The target is D-hexose-6-phosphate mutarotase from a Betaproteobacteria bacterium, possibly a single domain of it.

Target sequence: MNGLATIDFHGLPAIQIRAPDGACAIVTYHGAHIVSWIPAGGAEWIYLSEHSQFATAAPIRGGVPVVFPQFATYGPLPHHGILRTRVWRLVEGKVHNGRARVDFRSEDCDETRDVWPHGFGVELAVEVAGNHLEIAMQV

Starting nanobody, numbered sequentially along the chain: QVQLAESGGGLVQPGGSLRLSCSASGGTSEIFLMGWYRQAPGKQRELVASILNLEYVITNYADSVKGRFTISRDNVEKRVYLEMNNLKPEDTAVYYCNAYDNSGQYWGQGTQVTVSS

Computed backbone of the complex, before any changes:
């Protein structure tokens, strides 16, 4: 088993990353949403609602979403902003030094500027090994 | 909107080979994932193989085709290929090209592959 595979997660394409020690995460391209994390030798840690809709236009309930640029309803934009319902581009994926890592990117476009008239570039990194899940967001 | 066109299907004997091709046209967004699904009569559509965008080439295969099928991509011509070797009767199905861009998912109309004596 290599450490990177595109899989079907309830009808959504996702990247599964697995470190050599067995630590594993699943991140949907839709929203760069972490929907599964299993530490090496452990069990699933991520809760998903059984009522989640797994569609490109609907948010996944549970897991670790990206909240940008708005938290909750504290602003004029949709709940938790605009990026968790958009498809992110995978810009790097690797297994290196015993760790499995993916980097996603989302940038403004005509559609995002129609609802939030600003330029942006957001990168999200997800890395697993052992009993650790690391999430890094850069704006 | 992206349009996908498959070709290369046909009738082949067990142990034979075929090469499927899919071309993408239209749309303004980058296609980041392309692949092949198949559906045999009375069965659900299943993933056969997928390939990610040119920056990183990540391929994935169904267990039933590993070692026999190879997916590849020609970014200049916006095509994806499925090389199918050592074909078995169980590979008989309609094969569909599939693609994703930022706007969603697209399907081709399918091409029939029949493996029989």
């Amino acid at each position: 088993m290599n450490g990177l595979a595109t899989i079907d997660f309830h009808g959504l394409p996702a990247i599964q990353i697995r470190a050599p020690d067995g630590a594993c995460a699943i991140v949907t391209y839709h929203g760069a949403h972490i929907v599964s994390w299993i530490p090496a030798g452990g069990a699933e840690w991520i809760y998903l609602s059984e009522h989640s809709q797994f569609a490109t236009a609907a948010p996944i309930r549970g897991g670790v979403p990206v909240v940008f640029p708005q938290f909750a309803t504290y602003g004029p934009l949709p709940h938790h902003g605009i990026l968790r319902t958009r498809v992110w581009r995978l810009v790097e994926g690797k297994v290196h030094n015993g760790r499995a890592r993916v980097d996603f990117r989302s940038e403004d476009c005509d559609e995002t500027r129609d609802v939030w008239p600003h330029g942006f570039g957001v990168e999200l990194a997800v890395e697993v090994a052992g009993n650790h899940l690391e999430i890094a967001m850069q704006v | 909107q992206v349009q996908l066109a498959e070709s290369g299907g046909g009738l082949v004997q067990p142990g034979g080979s075929l090469r499927l091709s899919c071309s993408a046209s239209g749309g303004t967004s980058e296609i980041f994932l392309m692949g092949w699904y198949r559906q045999a009569p009375g069965k659900q559509r299943e993933l056969v193989a997928s390939i990610l965008n040119l920056e990183y080439v990540i391929t994935n295969y169904a267990d039933s085709v590993k070692g026999r099928f190879t997916i590849s991509r020609d970014n200049v011509e916006k095509r994806v290929y499925l090389e199918m070797n050592n074909l078995k009767p169980e590979d008989t199905a309609v094969y569909y090209c599939n693609a994703y861009d930022n706007s969603g998912q697209y399907w081709g109309q399918g091409t029939q592959v029949t493996v029989s004596s």

All structures and binding outcomes here are computed predictions, with no measurements behind them.

The first variant makes Y100T in the binder's CDR3, where the tyrosine rests against target P13. In this binder, the mutation is predicted to reduce binding. The model cannot place the variant reliably, perhaps because threonine is too short to replace an aromatic ring lying against proline.

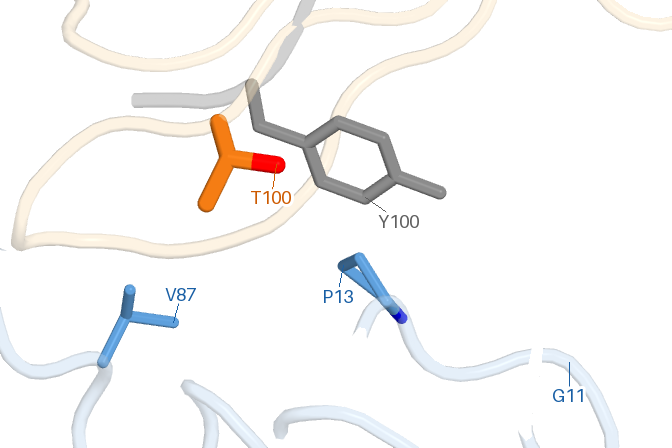
Y100T near target G11, P13 and V87, with the old side chain gray, the new one orange and target residues blue. Only one of the repeated predictions is pictured each time, with dashes for its possible hydrogen bonds; the text goes by what most predictions agree on, which may be fewer bonds.

Next, F32Y alters a CDR1 ring that contacts target Y29 and V87, while N102R replaces a CDR3 residue that grazes V87. With this pair, predicted binding goes down. No dependable pose emerges. Burying a hydroxyl could be costly, as could bringing arginine near target R86 and R89.

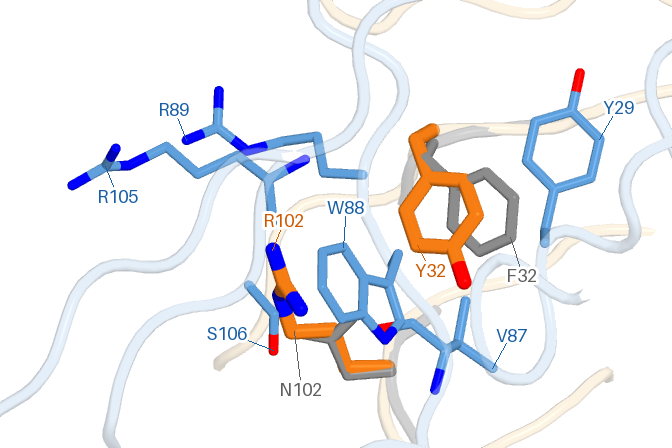
F32Y and N102R, laid onto the earlier design's pose, near target Y29, V87, R89 and R105.

F32V changes the same ring, alongside Y56K in CDR2, where tyrosine lies against target E92. The model suggests that these leave affinity lower than before. The binding mode is uncertain, but the loss of aromatic surface at either position could be responsible.

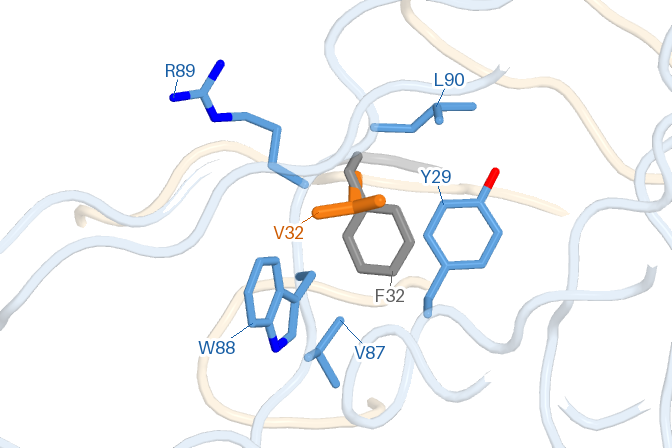
F32V with target Y29, V87, W88, R89 and L90.

N102Y alone replaces the asparagine at the edge of target V87. This mutation is expected to weaken binding. The complex is too uncertain to show why, though a bulky ring may fit poorly here.

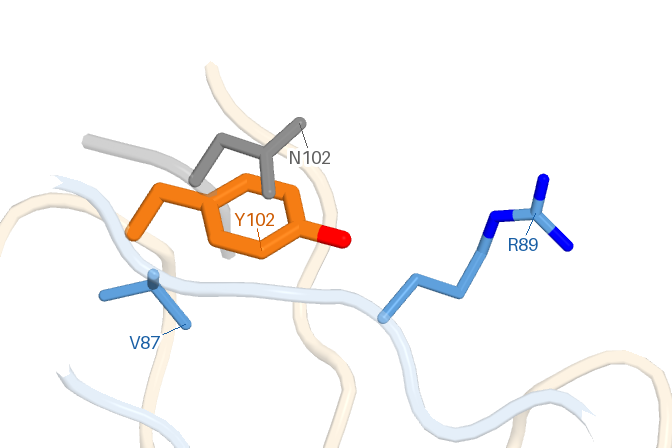
N102Y beside target V87 and R89.

The next variant combines E30D, L52V and Y56E. Binder E30 in CDR1 brushes target R89, L52 in CDR2 contacts target Y29 and L90, and Y56 meets target E92. Predicted binding stays about level, and the baseline is unchanged. D30 still brushes R89, V52 keeps only L90, and E56 makes no lasting contact. Binder F32 gains target W88 and binder L54 gains target E92, which may offset the losses.

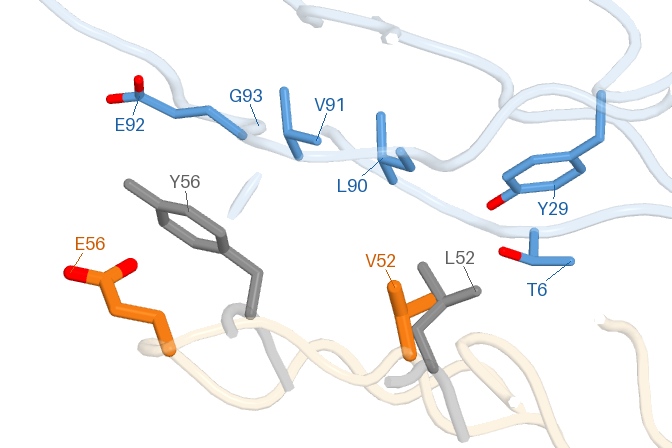
L52V and Y56E near target Y29, L90 and E92.

I58W enlarges a CDR2 side chain that sits against target L4. The model suggests that affinity ends up lower. It finds no convincing placement, so the indole may be too large for a spot that accommodates isoleucine.

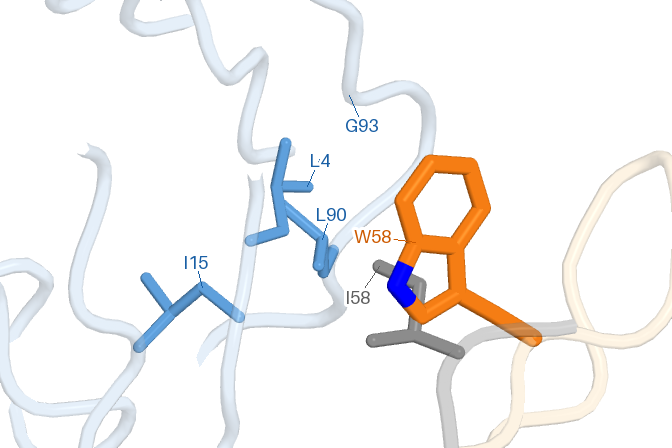
I58W among target L4, I15, L90 and G93.

S29G changes a CDR1 serine with no stable target contact, and N102D puts an acid where asparagine skims target V87. Together they are predicted to reduce binding. Without a trustworthy pose, the effect of a more flexible loop cannot be separated from that of the short acid.

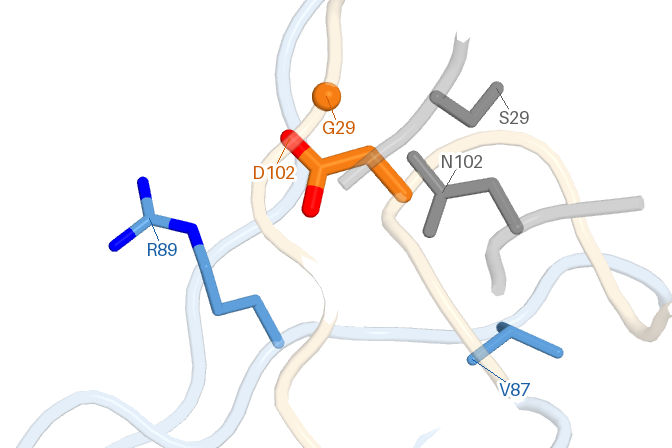
N102D and S29G, with target V87 and R89.

L52W and Y56N change the CDR2 residues that contact target Y29 and L90, and target E92, respectively. Computed binding goes down with this pair. The model settles on no clear arrangement; crowding by tryptophan is one plausible cause.

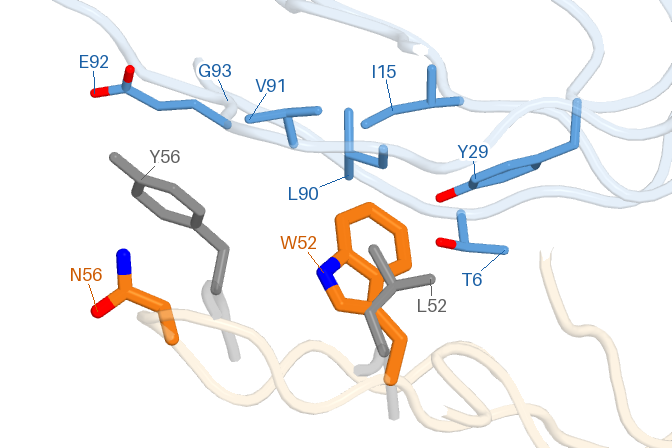
L52W and Y56N near target T6, Y29, L90 and E92.

E30Y replaces the glutamate that grazes target R89, while L33T replaces a CDR1 leucine nestled against target T6 and P13. The model suggests that these leave affinity below the baseline. The pose is again unresolved. Shorter, more polar threonine may cover that surface poorly, although E30Y could also contribute.

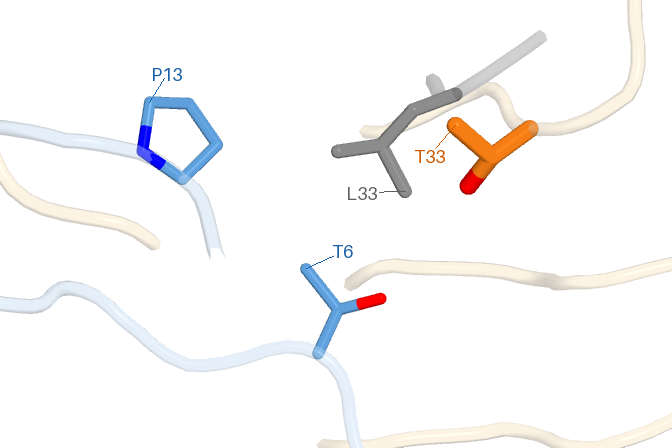
L33T beside target T6 and P13.

S50N changes a CDR2 serine in slight contact with target T6, and N102E changes the asparagine bordering target V87. In this binder, the pair is predicted to boost binding, and it becomes the baseline. N50 hydrogen-bonds to the T6 backbone. E102 lies against V87 and forms a salt bridge with target R86, despite the like charge of target E111 nearby. Glutamate's extra reach might explain the contrast with the aspartate variant, but neither acid is tested alone.

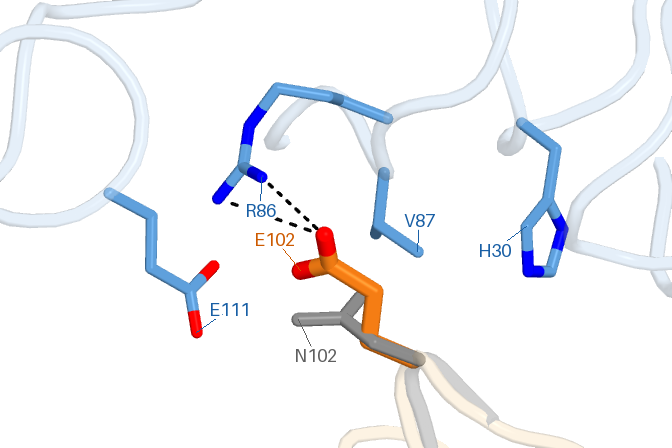
N102E near target H30, R86, V87 and E111, with the old binder laid onto the new pose.

On this baseline come S29F, L52V and E55K. Binder S29 has no lasting contact, L52 meets target Y29 and L90, and E55 in CDR2 forms a salt bridge with target R89. Predicted binding goes up, and all three mutations are carried forward. F29 reaches target C109, V52 only grazes target T6, Y29 and L90, and K55 has no stable partner. Target R89 now pairs with binder E102 and contacts binder F32, while binder L54 gains target E92. The added packing and the replacement salt bridge may outweigh the losses, though no single mutation can be credited.

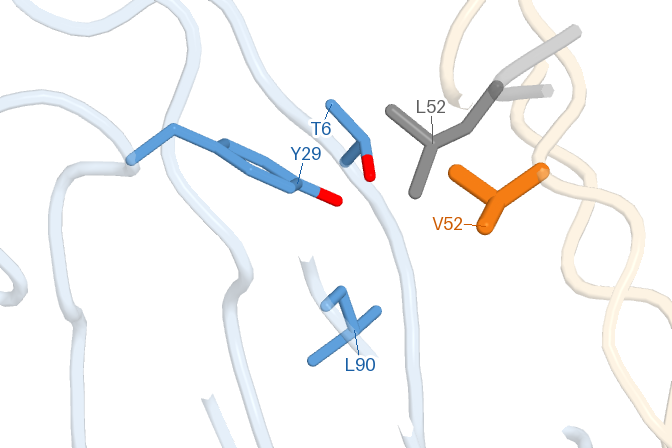
L52V with target T6, Y29 and L90.

L54Y and T59W both fall in CDR2, where L54 lies along target L90, V91 and E92, and T59 just reaches target L4. The model suggests that they leave affinity far lower than before. Y54 loses that stretch of strand, and W59 only skims target A5 and T6. Binder F29 also loses target C109, and both F32's contact and E102's salt bridge with target R89 disappear. Such distant losses suggest that the whole binder shifts.

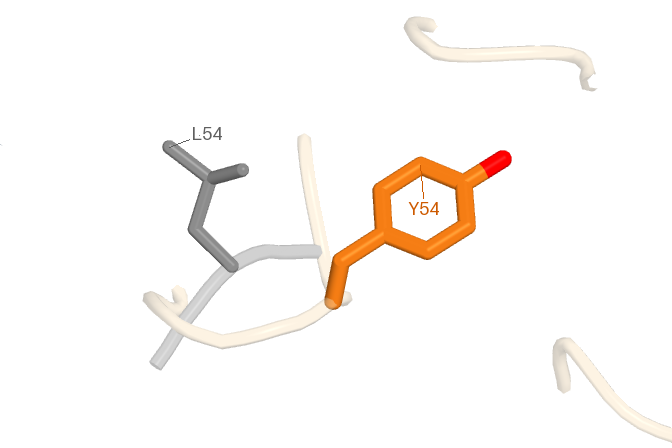
L54Y, with the old binder laid onto the new pose and no target residue close enough to draw.

T59W is next paired with Y56L; in this baseline T59 grazes target L4 and Y56 rests on target M1. These mutations are predicted to reduce binding. L56 brushes target G93, and W59 brushes target L4, A5 and T6. Binder I58 gains A5 and T6, but N50 loses its hydrogen bond, F29 loses target C109 and F32 loses target R89. The last two losses occur in both T59W variants, casting suspicion on the tryptophan without isolating it.

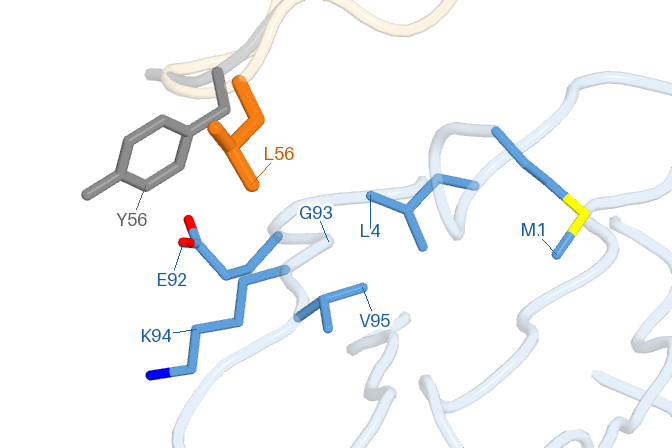
Y56L near target M1, L4, E92 and G93.

V57P changes a CDR2 valine that only just meets target M1. With this single mutation, computed binding goes up, giving a new baseline. Proline makes no steady contact itself, but binder V52 settles against target L90 and binder I58 gains target I15. Its restricted backbone may hold the loop in a shape that presents these neighbors better.

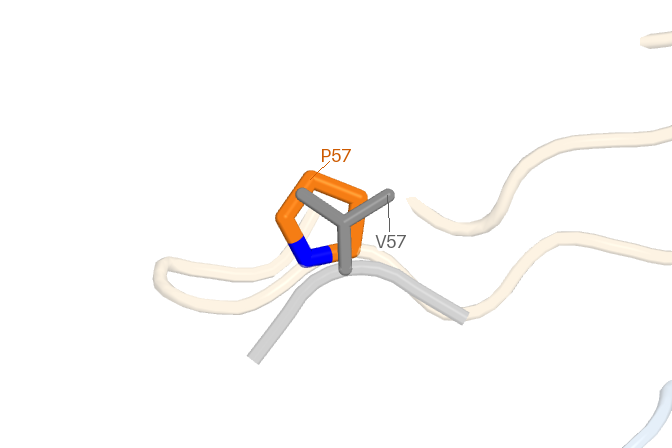
V57P, with no target residue close enough to draw.

Y56E then replaces a tyrosine that by now has no persistent target contact. The model suggests that affinity remains about where it was, and the mutation is not kept. Glutamate finds no partner either, consistent with a side chain that contributes little in this pose.

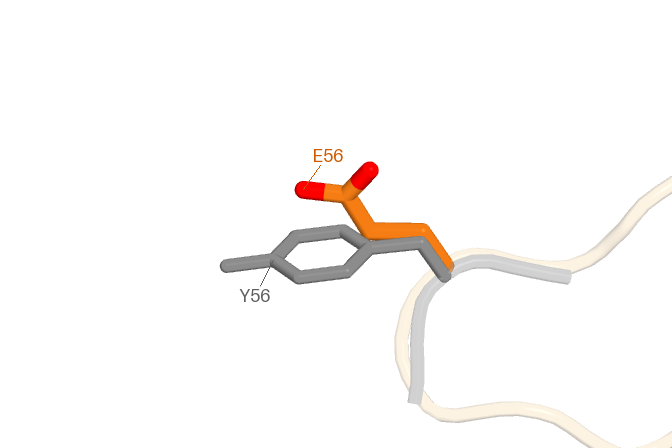
Y56E, with no target residue near enough to show.

The best design carries S29F, S50N, L52V, E55K, V57P and N102E. It is predicted to bind far better than the starting nanobody, though its modelled interface is only moderately confident.

Final sequence: QVQLAESGGGLVQPGGSLRLSCSASGGTFEIFLMGWYRQAPGKQRELVANIVNLKYPITNYADSVKGRFTISRDNVEKRVYLEMNNLKPEDTAVYYCNAYDESGQYWGQGTQVTVSS

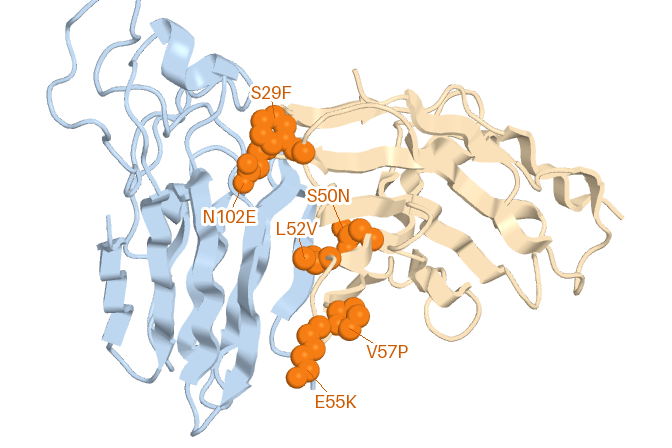
The final complex, with the target pale blue, the binder pale orange and side chains that differ from the start as orange spheres.

The predictions favor a binder that covers this target's strands with mostly nonpolar side chains. Aromatic residues suit binder position 100 against target P13, position 32 against target Y29, V87 and R89, and possibly position 29 against target C109. Medium-sized aliphatic residues fit elsewhere: binder L33 on target T6 and P13, V52 on target L90, L54 along target L90 to E92, and I58 on target L4 and I15.

The favored polar contacts are hydrogen bonds from binder N50 and framework N60 to the target's T6 backbone, and a salt bridge from binder E102 to a target arginine, R89 in the final pose. Proline at binder position 57 appears to help indirectly, while position 56 tolerates glutamate as well as tyrosine.

The clearest mutations to avoid are Y100T, I58W and N102Y, each predicted to weaken binding on its own. Replacing binder F32 or L33, or putting large aromatics at 52, 54 or 59, also looks unfavorable, although that evidence comes only from combined mutations.